# Nanobody variants against a bacterial DUF2787 domain-containing protein

The nanobody covers a target surface made up of one face of a helical stretch, the strands beside it and several loops. The patch is largely hydrophobic, with polar side chains around its rim. Every structure and binding effect here comes from computation, not measurement.

Target sequence: MSILNFTPSVLPVSNKLLTLLNQHCHASMESTQSTSYALSIHFRDKSYSAEEGGYHPVEIGLNIVNGKTIDILYITDFAYMGNYYPELERCIDFDFGNQVAFTVATGWQSIRSPGIDELYQMWEQNFLQYVEWECYDDIQISH

Starting nanobody: EVQLVESGGGVVQPGGSLRLSCVASRIDFSRSFIAWYRQTPGNQRDWLATILSSGSTFYADSVKGRFTVSRDNAKNTVYLQMNSLRPEDTALYYCRDIFTDYWGQGTLVTVSS

Structure prediction before any mutation:
Amino acid sequence: MSILNFTPSVLPVSNKLLTLLNQHCHASMESTQSTSYALSIHFRDKSYSAEEGGYHPVEIGLNIVNGKTIDILYITDFAYMGNYYPELERCIDFDFGNQVAFTVATGWQSIRSPGIDELYQMWEQNFLQYVEWECYDDIQISH
Amino acid sequence: EVQLVESGGGVVQPGGSLRLSCVASRIDFSRSFIAWYRQTPGNQRDWLATILSSGSTFYADSVKGRFTVSRDNAKNTVYLQMNSLRPEDTALYYCRDIFTDYWGQGTLVTVSS
């Protein structure tokens, strides 16, 4: 499986994440006629709930250009925030398109603000570990 | 089981100061992003301040210049130094690591004469 050309990111996206995304992009391209389109990959732990906890759902938005170039558009992590009526809310949002980042522990920041790269690396390390442990039992691609 | 325990709340007059503590147990403190929040009855929890393992800090506009967050890695503790306290700072104060789903009981701060 060939490695597609990922557009350089302002955050320290690891080769391990790029390899994972490359596999999903190739799978998506096998199921569509277009060579330029957006997709999102949804990682879910079906047992995750406010009562039992679990692994936060993750959504990664990508743009495929001419079947060769991949732009990472956003990475979003969702969580129950422990409120009276528990609802799934954005916990972390790295928005590469608008060059901003949000977390429940920083508020909105420029994606280049000092410390955001550190937060991203820690998030990514955890996410990739959970993928390796097969904690996400429902992984879906949307076009 | 991860636990974050808040302490140091109390009653203080307007213009006063308090120092809150958040002690972490069974958490990899070197990989934690501990943040302070507060909540009044009937409202959502408001984010206040965060300190990263690197020492980098972030503050909500409402507390910038009055509150200072710090950490002591040897004690697995994060502190919130609150100065120039106002009656609207009366709230239940919580700490949280961004990667956990759990909230403790908090520590109450009351600012009144």

Numbering is sequential along each chain and follows no antibody scheme.

In the starting model, binder Phe33, Leu52 and Phe99 rest on the helical face, where Ser53 and Ser54 hydrogen-bond to target Glu118. Binder Tyr37, Trp47 and Thr50 bond to the backbone of target Val104 and Ala105, and binder Asp101 to target Tyr48 and His56. This design is the first running best.

## 1. L52N

Binding after L52N is predicted to be much worse than that of the running best. Binder Leu52, in CDR2, lies against target Gly115 and Glu118, whereas the asparagine variant yields no reliable model of the complex. A polar amide is probably a poor substitute for a hydrocarbon on this part of the helical face.

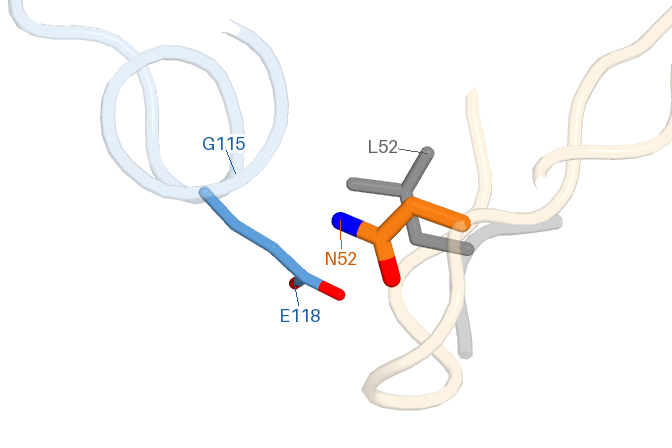
L52N laid onto the earlier pose near target Gly115 and Glu118, with the old side chain gray, the new one orange and target residues blue. Dashes in these pictures mark polar contacts in a single prediction; a bond that most other predictions lack is treated as absent in the text.

## 2. F58G

In silico, F58G should sharply lower affinity. The ring of binder Phe58, in CDR2, covers target Thr106 and Gln109, and without it the binder cannot be placed with confidence. Glycine removes that packing surface and may also loosen the backbone.

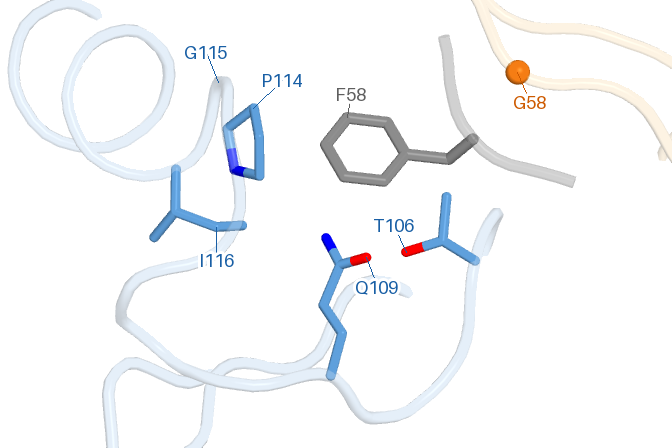
F58G with target Thr106, Gln109 and Ile116.

## 3. F33Y

The predicted effect of F33Y on affinity is strongly detrimental. Binder Phe33, in CDR1, sits against target Glu118, Leu119 and Met122, while tyrosine gives no dependable binding mode. The only addition is a hydroxyl, which suggests little spare room or a penalty for burying a polar group.

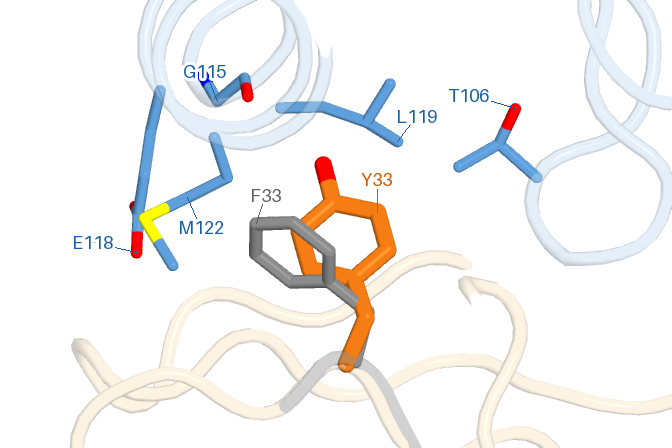
F33Y laid onto the earlier pose near target Glu118, Leu119 and Met122.

## 4. S54T+F99S

Versus the running best, S54T+F99S is expected to bind far worse. Binder Ser54 in CDR2 bonds to target Glu118, and Phe99 in CDR3 nestles against target Met122 and Trp123. The variant's placement is uncertain. Threonine keeps a hydroxyl while serine discards a whole ring, so F99S is the likelier cause, though this pair cannot show it.

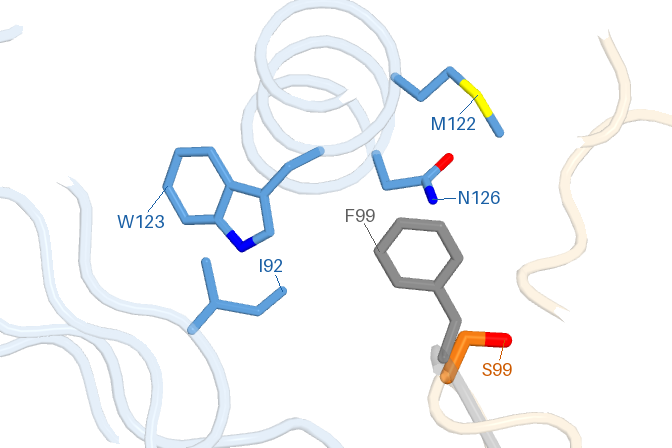
F99S with target Ile92, Met122 and Trp123.

## 5. F33S+D101S

The F33S+D101S variant's affinity is estimated to be lower than that of the running best. Binder Ser33 only grazes target Met122, giving up the phenylalanine's broad contact. In CDR3, Ser101 keeps the aspartate's hydrogen bonds to target Tyr48 and His56 and lies closely against both.

The binder also shifts. It gains bonds to target Asn126 and Glu118, but its Tyr37 and Trp47 lose theirs to the target backbone. Lost hydrophobic bulk at position 33 is a plausible cause, although the substitutions are not separated.

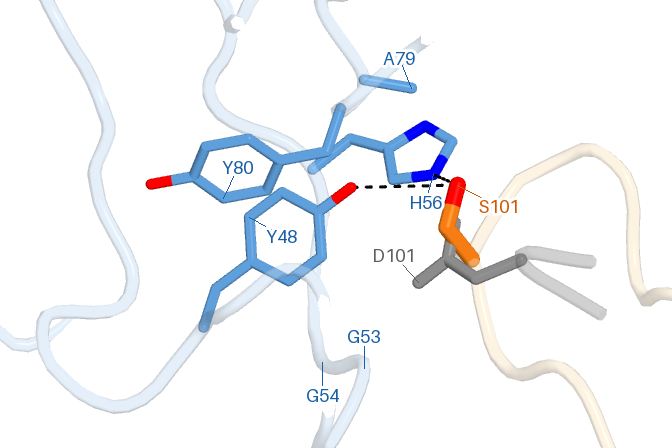
D101S with target Tyr48 and His56.

## 6. A35V+L52I

Binding after A35V+L52I is modelled as worse than that of the running best. Binder Val35, in CDR1, presses on target Ala105, which alanine only brushed, and Ile52 keeps the leucine's contacts with target Gly115 and Glu118. Binder Trp47 also reaches target Val104. These contacts do not explain the loss, though either β-branched side chain might fit awkwardly.

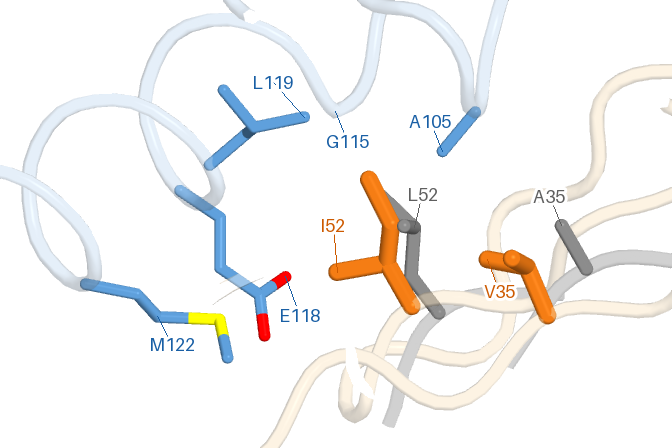
L52I and A35V with target Ala105, Gly115 and Glu118.

## 7. F99H

In silico, F99H should greatly reduce affinity. Binder Phe99 lies against target Met122 and Trp123, and no trustworthy complex emerges with histidine. A smaller, more polar ring is evidently not enough, which points to a need for hydrophobic bulk here.

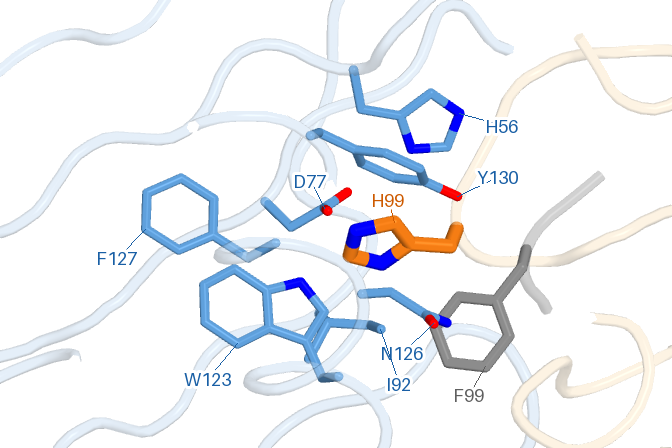
F99H with target Ile92, Trp123, Phe127 and Tyr130.

## 8. F33H+L52N

The computed effect of F33H+L52N on affinity is severely detrimental. Both substitutions put polar groups where the binder had nonpolar contact with the target, between Gly115 and Met122, and no well-defined complex results. L52N does comparable damage alone, so this says little about histidine at position 33.

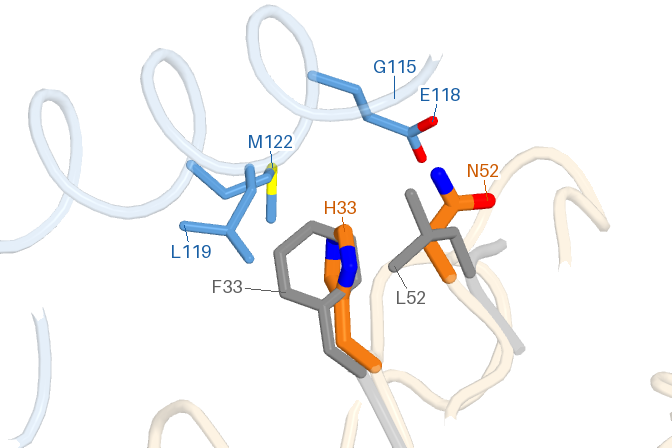
F33H+L52N laid onto the earlier pose near target Gly115, Glu118, Leu119 and Met122.

## 9. F33L

Versus the running best, F33L is predicted to bind far better. Binder Leu33 keeps contact with target Leu119 and settles against Ala105, giving up the ring's close contact with Glu118 and Met122. Binder Asp101 also closes in on target His56. Leucine probably fits between the target's helix and its Ala105 loop more easily than a rigid ring, while staying hydrophobic. F33L becomes the running best.

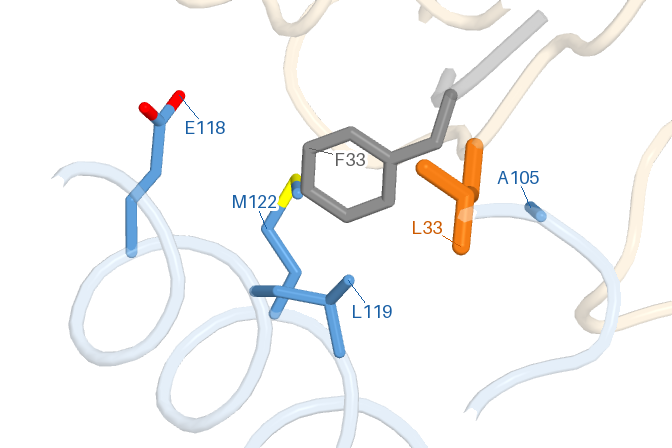
F33L with target Ala105, Glu118, Leu119 and Met122.

## 10. R31F

The R31F variant's affinity is estimated to be lower than that of the running best. Arginine and phenylalanine at this CDR1 position both rest on target Gln125, so the contacts offer no explanation. A flexible, charged side chain may simply suit the polar rim better.

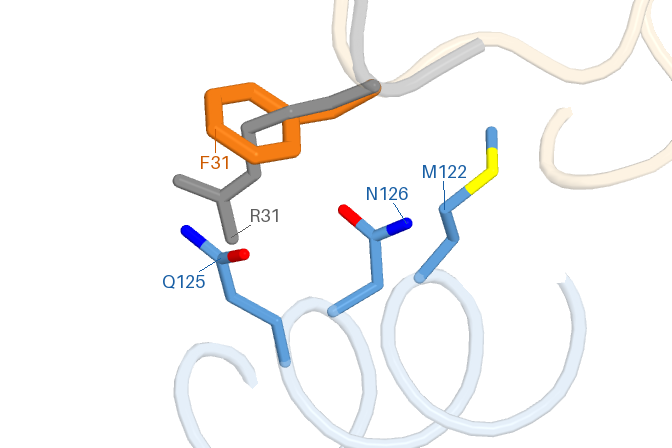
R31F with target Met122, Gln125 and Asn126.

## 11. S32A

Binding after S32A is predicted to be on par with that of the running best. At this CDR1 position, serine and alanine alike only skim target Met122, so the hydroxyl appears dispensable. The running best keeps Ser32.

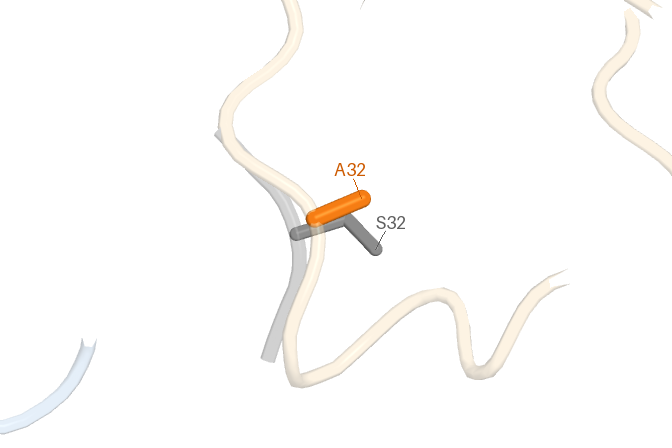
S32A, with no target residue close enough to be drawn.

## 12. S54T+T100L

In silico, S54T+T100L should raise affinity. Binder Thr54 keeps a side-chain hydrogen bond to target Glu118 and adds packing against it, though the serine's backbone bond is gone. In CDR3, Leu100 reaches target Tyr55, where threonine had no consistent partner.

Nearby, binder Leu52 gains target Leu119 and Met122, and binder Ser56 bonds to Glu118. Binder Leu33 eases off Leu119, and binder Ser53 loses a backbone bond to Glu118. The added nonpolar contact may explain the gain, but neither substitution can be credited alone. Both join F33L in the running best.

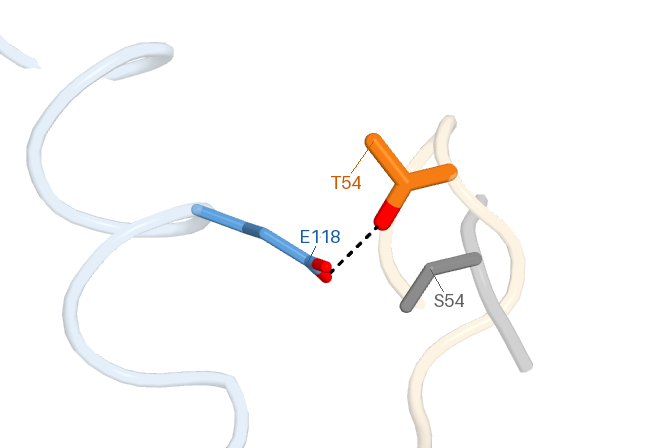
S54T with target Glu118.

## 13. F58S+R96F

The expected effect of F58S+R96F on affinity is strongly detrimental. In the running best, binder Phe58 spans target Thr106, Gln109, Gly115 and Ile116, while Arg96 in CDR3 has only glancing contact with target Val104. The variant finds no convincing placement. Losing the ring at position 58 could suffice, as with F58G, but R96F may contribute.

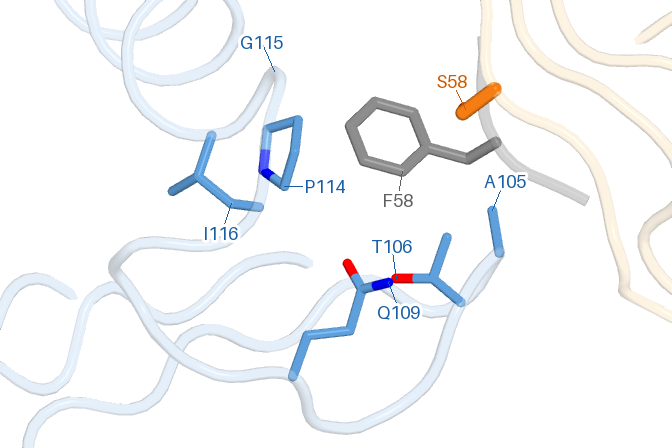
F58S with target Thr106, Gln109, Gly115 and Ile116.

## 14. R96N

Versus the running best, R96N is computed to bind worse. The arginine's light contact with target Val104 disappears, and asparagine finds no lasting partner. Elsewhere, binder Arg31 and Phe99 lose backbone bonds to target Asn126 and His56, and binder Leu52 leaves Glu118. New packing on target Leu119, Ile92 and Tyr48 apparently does not compensate. Arg96 may act indirectly, by supporting the shape of CDR3.

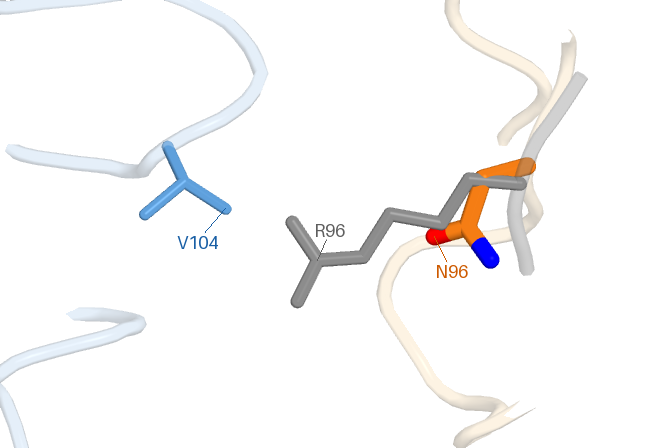
R96N with target Val104.

## 15. S32F

The S32F variant's affinity is estimated to be close to that of the running best. Like serine, phenylalanine hardly reaches target Met122. Binder Arg31 gains a hydrogen bond to target Asn126 and binder Leu33 regains Leu119, with no clear net benefit. Position 32 probably points away from the interface, and Ser32 stays.

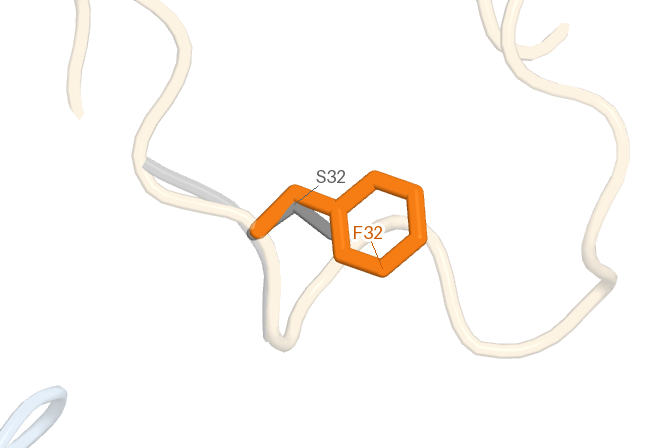
S32F, with no target residue close enough to be drawn.

## 16. L33I+I98A

Binding after L33I+I98A is predicted to be far worse than that of the running best. Beforehand, binder Leu33 lightly contacts target Ala105, Leu119 and Met122, and Ile98 in CDR3 lies against target Val104 and Ala105. The variant cannot be positioned reliably. Alanine may leave a cavity and isoleucine's branching may fit poorly, but the effects cannot be separated.

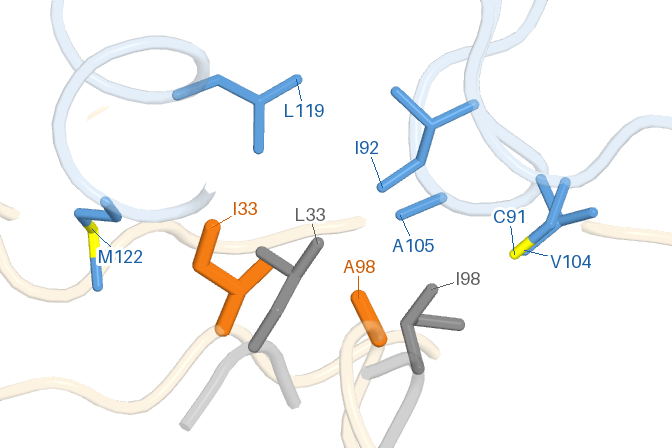
I98A and L33I with target Val104, Ala105, Leu119 and Met122.

## The best design

The best design overall is F33L+S54T+T100L. Its interface is modelled with confidence, and it is predicted to bind far better than the starting nanobody.

Final sequence: EVQLVESGGGVVQPGGSLRLSCVASRIDFSRSLIAWYRQTPGNQRDWLATILSTGSTFYADSVKGRFTVSRDNAKNTVYLQMNSLRPEDTALYYCRDIFLDYWGQGTLVTVSS

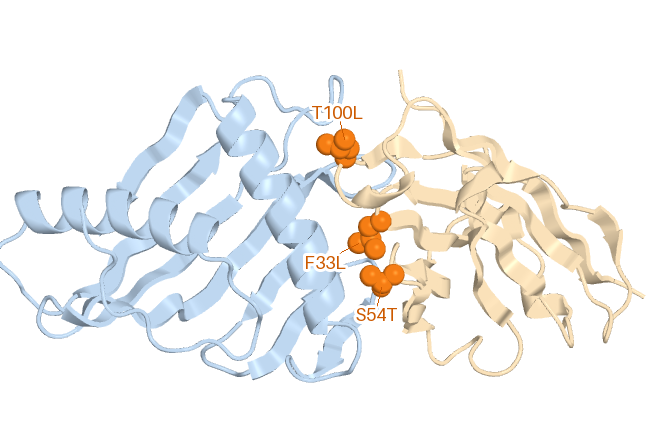
The final complex, with the target pale blue, the binder pale orange and the side chains that differ from the start as orange spheres.

## What this target wants from a binder

The predictions favor close-fitting hydrophobic side chains at the center of the patch. On the binder, that means leucine at 33 near target Ala105 and Leu119, leucine at 52 on the helical face, phenylalanine at 58 over Thr106 and Ile116, and phenylalanine at 99 against Ile92, Met122 and Trp123. Binder Ile98, against target Val104 and Ala105, probably belongs in this group, though it is never changed alone.

Around this center, the favored model has hydrogen bonds from binder Thr54 and Ser56 to target Glu118, from Asp101 to target Tyr48 and His56, and from Tyr37, Trp47 and Thr50 to the target backbone at Val104 and Ala105. Binder Leu100 adds contact with target Tyr55, with its benefit seen only alongside Thr54. Arginine is preferred at binder positions 31 and 96 over the replacements tried, while position 32 tolerates small and large residues.

The predictions argue against polar or very small residues at binder positions 33, 52, 58 and 99. Extra contact is no guarantee of a gain either: the Val35 and Ile52 pair adds packing yet is predicted to bind worse.